# Designing a minibinder for the molybdopterin synthase sulfur carrier subunit

The target is the molybdopterin synthase sulfur carrier subunit from Actinomycetota.

Target sequence: MAQVHFSAGLRELTEGLAQVEVDASTVRGLITALDEMFPGVGDRLSEASSVAIDGEIFTDAEYEPVSENSEVHFLDIFQGG

Starting binder: PPPPSAAEITFRFIRRMVERLRRIDAGEVTPEGVDEEAEEIRRSLPNEEQAQDYAEFFRAVANRALERRRRAAQQ

Modelled complex:
Amino acid sequence: MAQVHFSAGLRELTEGLAQVEVDASTVRGLITALDEMFPGVGDRLSEASSVAIDGEIFTDAEYEPVSENSEVHFLDIFQGG
Amino acid sequence: PPPPSAAEITFRFIRRMVERLRRIDAGEVTPEGVDEEAEEIRRSLPNEEQAQDYAEFFRAVANRALERRRRAAQQ
């Protein structure tokens, strides 16, 4: 399963959890699975500007593959200053 | 000029992070350099909570890239 990490701004949508493990083969599948676990998070993650997979940053990552034991980090879009 | 939008700020920092990651892959950045860049990111954002988020994101990604670089050097 991929290990998914959430930035602090996202944890209000994941019941305060900083990370979870999810079984998926693409970023799109990962987001779908996360939305099933935490209804509503999928919209926020779909609008996320960036995701990091195993030390590499993708800005249009929907179809990027996710492997077993991948480390995935979601970065929330900047919400104003 | 008008203030930058949320998307412009996000994009600016993502591009900056991507450039730093390329230097890590080239062997030009040390773990201390990662910490320095993360702190610069933190100081550059006006919202402390989001500044911490961006800095933590960069540290996680950069440390994974350093690990990848280190393993490649041991082949």
């Amino acid at each position: 399963m991929a290990q998914v990490h959430f930035s602090a701004g996202l944890r209000e949508l994941t019941e305060g959890l900083a990370q979870v493990e999810v079984d998926a083969s693409t970023v799109r599948g990962l987001i779908t699975a996360l939305d099933e676990m935490f209804p509503g998070v999928g919209d926020r993650l779909s609008e996320a500007s960036s995701v990091a997979i195993d030390g590499e940053i993708f800005t249009d990552a929907e179809y990027e593959p996710v492997s077993e034991n991948s480390e995935v980090h979601f970065l929330d879009i900047f919400q104003g200053g | 000029p008008p203030p930058p939008s949320a998307a412009e700020i996000t994009f600016r920092f993502i591009r900056r992070m991507v450039e730093r990651l390329r230097r890590i892959d080239a062997g030009e950045v040390t773990p201390e350099g990662v910490d320095e860049e993360a702190e610069e990111i933190r100081r550059s954002l006006p919202n402390e909570e989001q500044a911490q988020d961006y800095a933590e994101f960069f540290r996680a990604v950069a440390n994974r890239a350093l690990e990848r670089r280190r393993r490649a050097a041991q082949q």

All structures and binding outcomes here are computed predictions, not laboratory measurements.

## D53E

Problem: What does D53E, in the binder's helix 3, do to the starting design?

Solution: The candidate ranks about the same, so the baseline stays. The longer acid still lies against target S7 and A8 and hydrogen-bonds to the G9 backbone. It trades a bond to the A8 backbone for one to S7 and approaches the like-charged D76, so gains and losses may cancel.

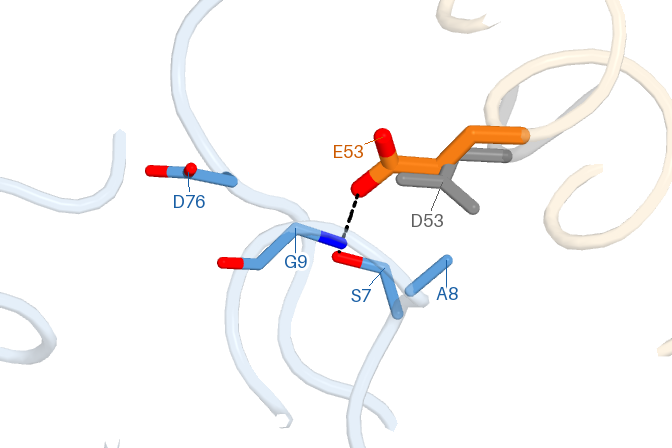
D53E near target S7, A8, G9 and D76, with the old side chain gray, the new one orange and target residues blue. Throughout, dashed lines are the polar contacts of just the one model drawn; only those that persist from model to model count as bonds in the text.

## L21R/N47F/E56R

Problem: How does L21R/N47F/E56R, spanning helix 1, a loop and helix 3, compare?

Solution: The ranking holds level, and none is kept. R21 exchanges leucine's packing on target I57 for a salt bridge with target E56. F47 extends the loop's contact from target F78 to G80 and G81, but binder R56 sits near target R11, where repulsion could offset any gain.

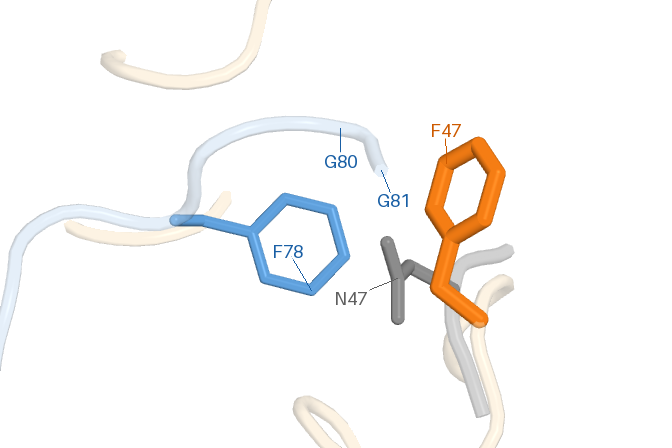
N47F with target F78, G80 and G81.

## Y54F/R64V

Problem: What follows from Y54F/R64V, both in helix 3?

Solution: This pair ranks better and becomes the baseline. Without its hydroxyl, binder residue 54 loses a hydrogen bond to the target F78 backbone but touches I77 as well as L75. V64 gives up salt bridges to target D54 and E71, instead packing against both and G55. Nonpolar fit may matter more here than those polar bonds, though neither mutation is isolated.

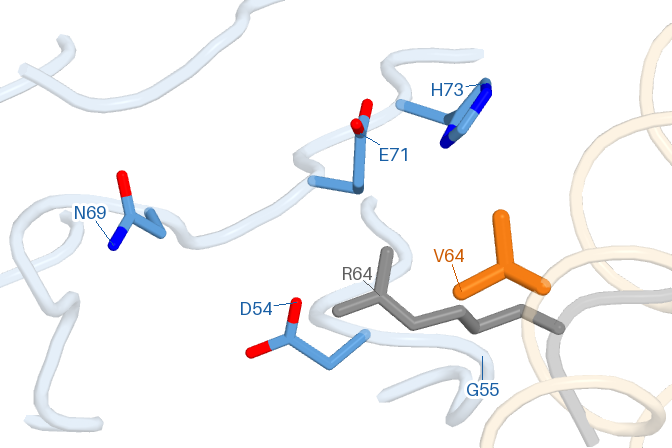
R64V among target D54, G55, N69, E71 and H73.

## A7F/D25L/D53E

Problem: How does D53E fare alongside two helix 1 mutations, as A7F/D25L/D53E?

Solution: The candidate ranks better, and all three carry forward. Two positions without steady contacts now reach the target: F7 meets F78, and L25 meets E56. E53 preserves the aspartate's bonds to target S7, A8 and G9, while nearing D76. D53E alone made no difference earlier, which hints at the added packing, but that was on another baseline.

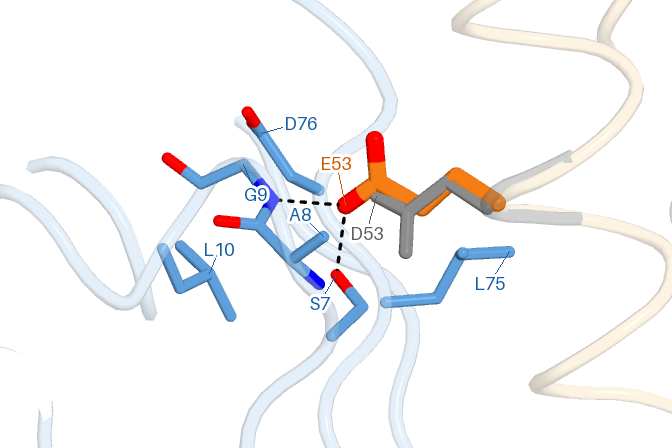
D53E with target S7, A8, G9, L10, L75 and D76.

## F7L/L25R/Q50F

Problem: Where does F7L/L25R/Q50F place against this baseline?

Solution: It ranks worse and is dropped. L7 loses the ring's contact with target F78. R25 adds a salt bridge to target E56, and F50 in helix 3 rests on Q79, but these additions evidently do not outweigh whatever the combination costs.

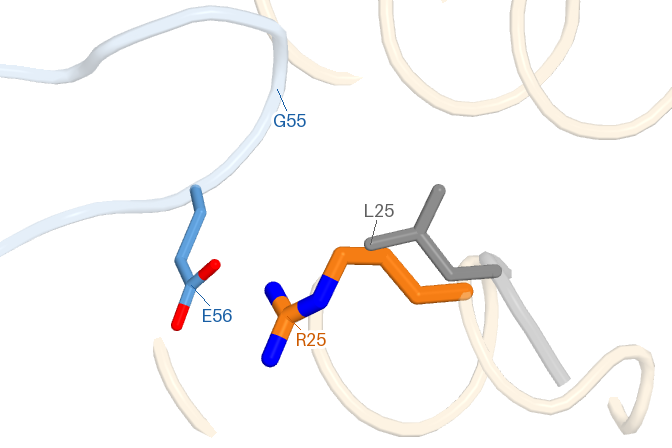
L25R beside target G55 and E56.

## T10R

Problem: What is the effect of T10R in helix 1?

Solution: The baseline stays, as T10R ranks worse. Threonine packs against target I77, whereas arginine hydrogen-bonds to its backbone. A compact side chain probably suits this hydrophobic neighbor more than a long, charged one.

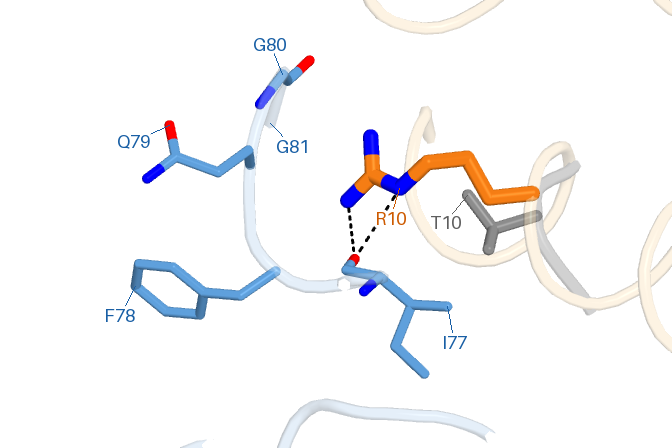
T10R with target I77, F78, Q79, G80 and G81.

## L21Y

Problem: How does the design respond to L21Y in helix 1?

Solution: It ranks far worse, so leucine remains. L21 sits against target I57, while tyrosine only grazes G55 and I57. Binder L25 also leaves target E56, and R68 loses its bond to the target D54 backbone. The rigid ring may fit poorly where leucine, or the flexible arginine tried earlier, is accommodated.

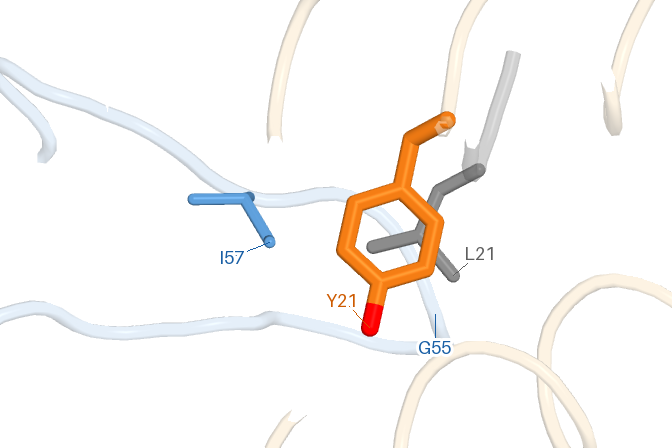
L21Y near target G55 and I57.

## L25S/F57I

Problem: What comes of L25S/F57I, in helices 1 and 3?

Solution: The pair ranks far worse and is discarded. Binder F57 covers target A52, I57, H73, F74 and L75, a largely hydrophobic patch that the smaller isoleucine hardly reaches. Binder F54 also loses target L75. Removing the ring is the likely cause, although S25 gives up contact with target E56 too.

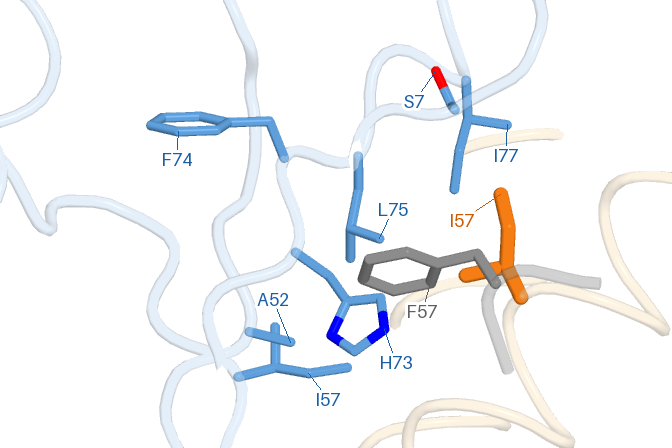
F57I with target S7, A52, I57, H73, F74, L75 and I77.

## L21V/V64S

Problem: How does L21V/V64S, shrinking a side chain in each of those helices, compare?

Solution: Ranking far worse, it leaves the baseline unchanged. V21 only brushes target I57, apparently lacking leucine's reach. S64 hydrogen-bonds to target E71 but loses valine's packing on D54, G55 and E71. Either loss could be responsible.

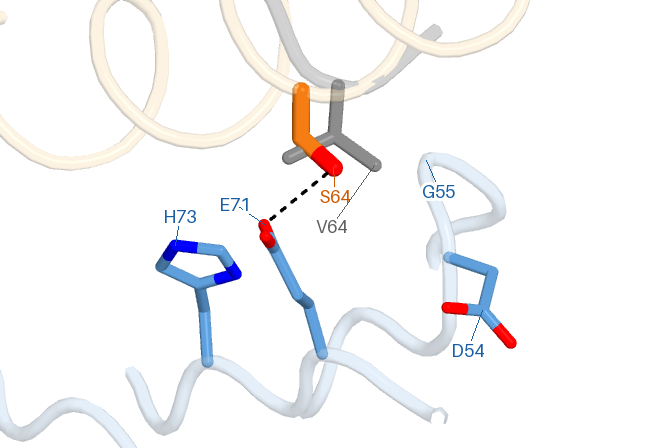
V64S with target D54, G55, E71 and H73.

## F7L/E53Q/F54I

Problem: What happens with F7L/E53Q/F54I?

Solution: This candidate ranks far worse and is set aside. L7 loses target F78, and I54 holds L75 but not I77. Q53 removes the like charge near target D76 and bonds to Q79, yet forfeits hydrogen bonds to S7 and A8. With three sites changed, the cost cannot be assigned.

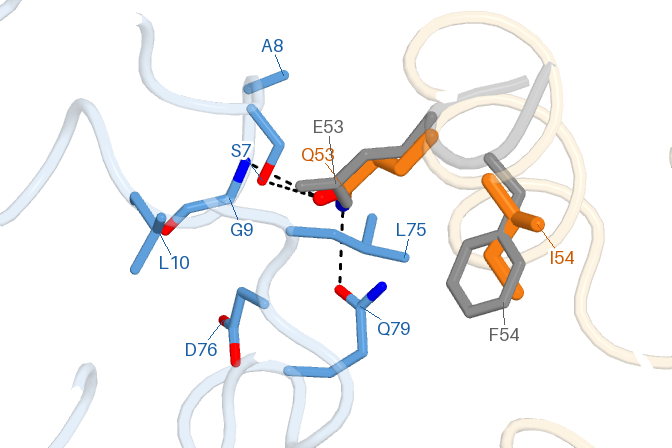
E53Q/F54I with target S7, A8, G9, L10, L75, D76 and Q79.

## V18Q

Problem: What does V18Q do in helix 1?

Solution: V18Q ranks better and joins the baseline. Glutamine keeps valine's packing on target I57 and adds a hydrogen bond to that residue's backbone. The gain plausibly comes from making a polar bond without giving up the existing contact.

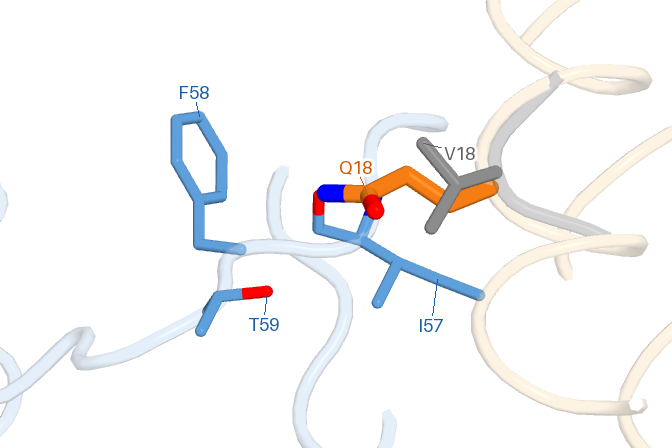
V18Q beside target I57, F58 and T59.

## F54Y/A60V

Problem: How does F54Y/A60V, in helix 3, fare?

Solution: The result ranks worse, and neither mutation stays. Y54 bonds to the target backbone at D76 and F78, and V60 gains packing on H73. However, binder residues 14 and 54 both lose target I77, and L25 and V64 lose E56 and E71. The hydroxyl may favor a less snug arrangement, consistent with the earlier Y54F candidate, though A60V could contribute.

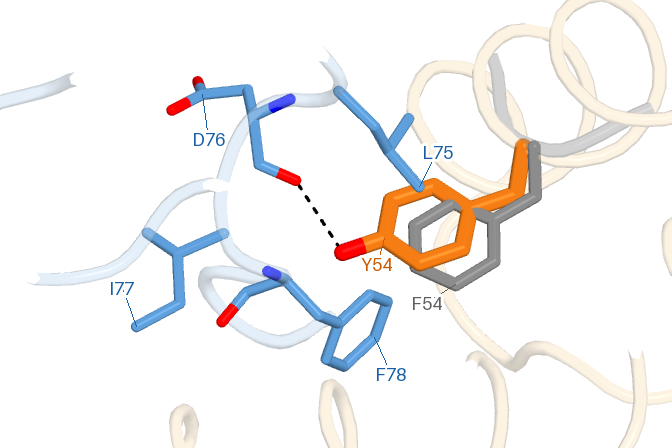
F54Y with target L75, D76, I77 and F78.

## L25M/F54N/V61I

Problem: Where does L25M/F54N/V61I land?

Solution: It ranks far worse and is not retained. I61 in helix 3 touches target A52, G55 and H73 just as valine does, while M25 loses target E56. Small, polar N54 scarcely reaches L75 and I77, and neighboring E53 loses its bonds to target S7 and A8. This points toward the missing ring, without isolating it.

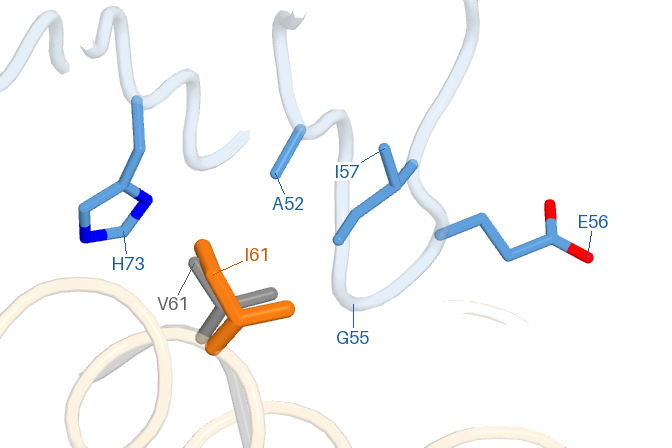
V61I among target A52, G55, E56, I57 and H73.

## R69Q

Problem: What effect does R69Q have in helix 3?

Solution: It ranks worse, so arginine stays. Neither side chain contacts the target steadily. Elsewhere, binder I14 loses target I77, and L25 and R68 lose their packing and salt bridge, respectively, with target E56. Any effect appears indirect.

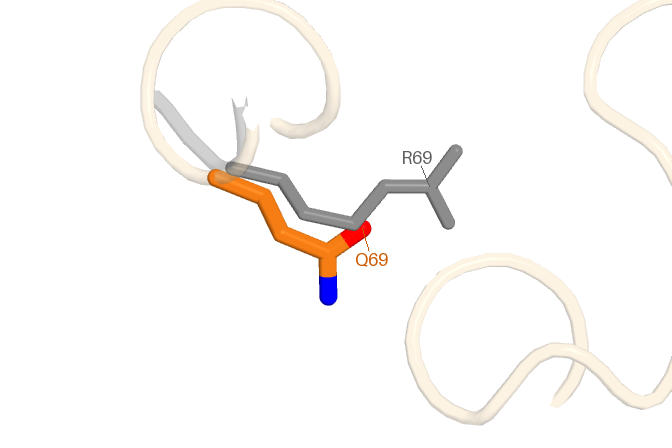
R69Q, with no target residue close enough to draw.

## Q50A/E53S/R68H

Problem: How does Q50A/E53S/R68H, all in helix 3, compare?

Solution: The baseline holds, with this candidate ranking far worse. Position 50 has little contact either way. S53 seems too short to keep glutamate's bonds to target S7, A8 and G9. H68 touches target D54 but loses arginine's backbone bond there and its salt bridge to E56. Polar links thus vanish at two separate sites.

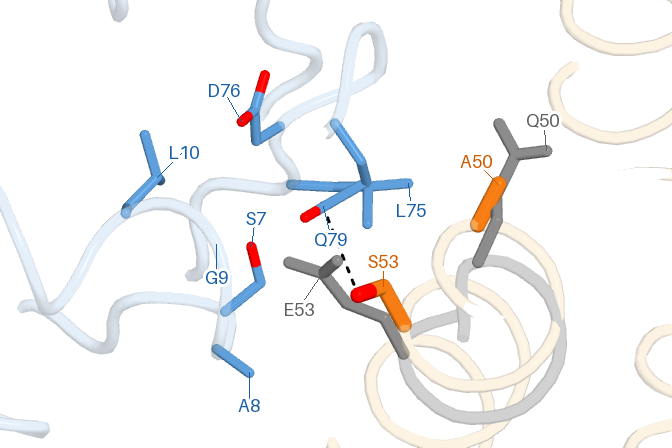
E53S/Q50A with target S7, A8, G9, L10, L75, D76 and Q79.

## I24V/N47D

Problem: What results from I24V/N47D, in helix 1 and a loop?

Solution: The pair ranks better and forms the new baseline. Neither position steadily touches the target before or after, and binder L25 and R68 lose their interactions with target E56. The contacts do not explain this gain.

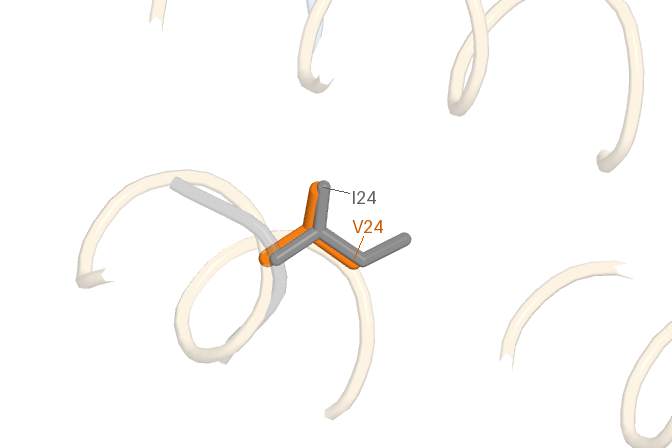
I24V, with no target residue near enough to show.

## F7Y/Q18L

Problem: How does F7Y/Q18L, in helix 1, fare?

Solution: It ranks far worse and is left out. Y7 reaches target F78, which F7 no longer contacts steadily. L18 still packs on target I57 but cannot make glutamine's hydrogen bond to the backbone. Losing that bond is a plausible cause given the V18Q result, though F7Y may share responsibility.

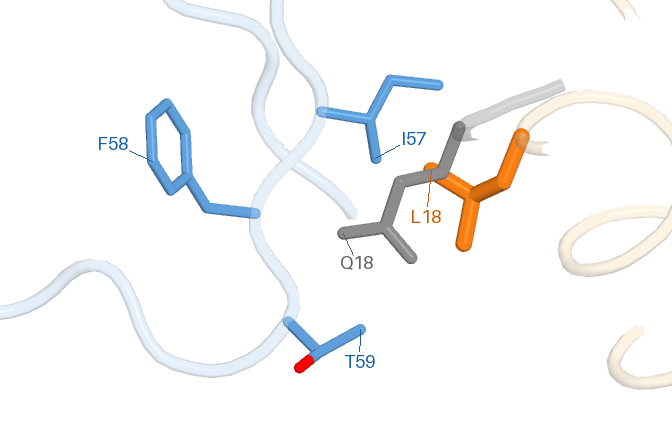
Q18L beside target I57, F58 and T59.

## The final design

The best design carries A7F/V18Q/I24V/D25L/N47D/D53E/Y54F/R64V. It ranks far better than the start, and its interface is predicted with confidence.

Final binder: PPPPSAFEITFRFIRRMQERLRRVLAGEVTPEGVDEEAEEIRRSLPDEEQAQEFAEFFRAVANVALERRRRAAQQ

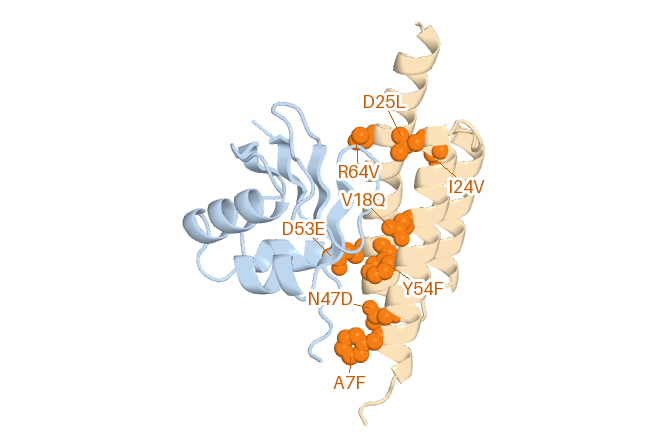
The final complex, with the target pale blue, the binder pale orange and side chains that differ from the start as orange spheres.

## What this target wants

The predictions favor a hydrophobic center on binder helix 3. Phenylalanines at 54 and 57 cover target L75 and the adjoining strand surface, while valines at 61 and 64 fit around target G55. Polar anchors flank them: an acid at 53 bonds to target S7, A8 and G9, and arginine at 68 bonds to the target D54 backbone.

On helix 1, the predictions favor T10, F11 and I14 against target I77, and L21 and Q18 against target I57, with the glutamine also bonding to its backbone.

Candidates fare poorly when they lose the ring at binder position 54 or 57, put tyrosine or valine at 21, arginine at 10 or serine at 53 or 64, or remove Q18's amide, although many of these changes come in combinations. New salt bridges and hydrogen bonds are not favored in themselves; the clearest predicted benefit comes from one that leaves the packing intact.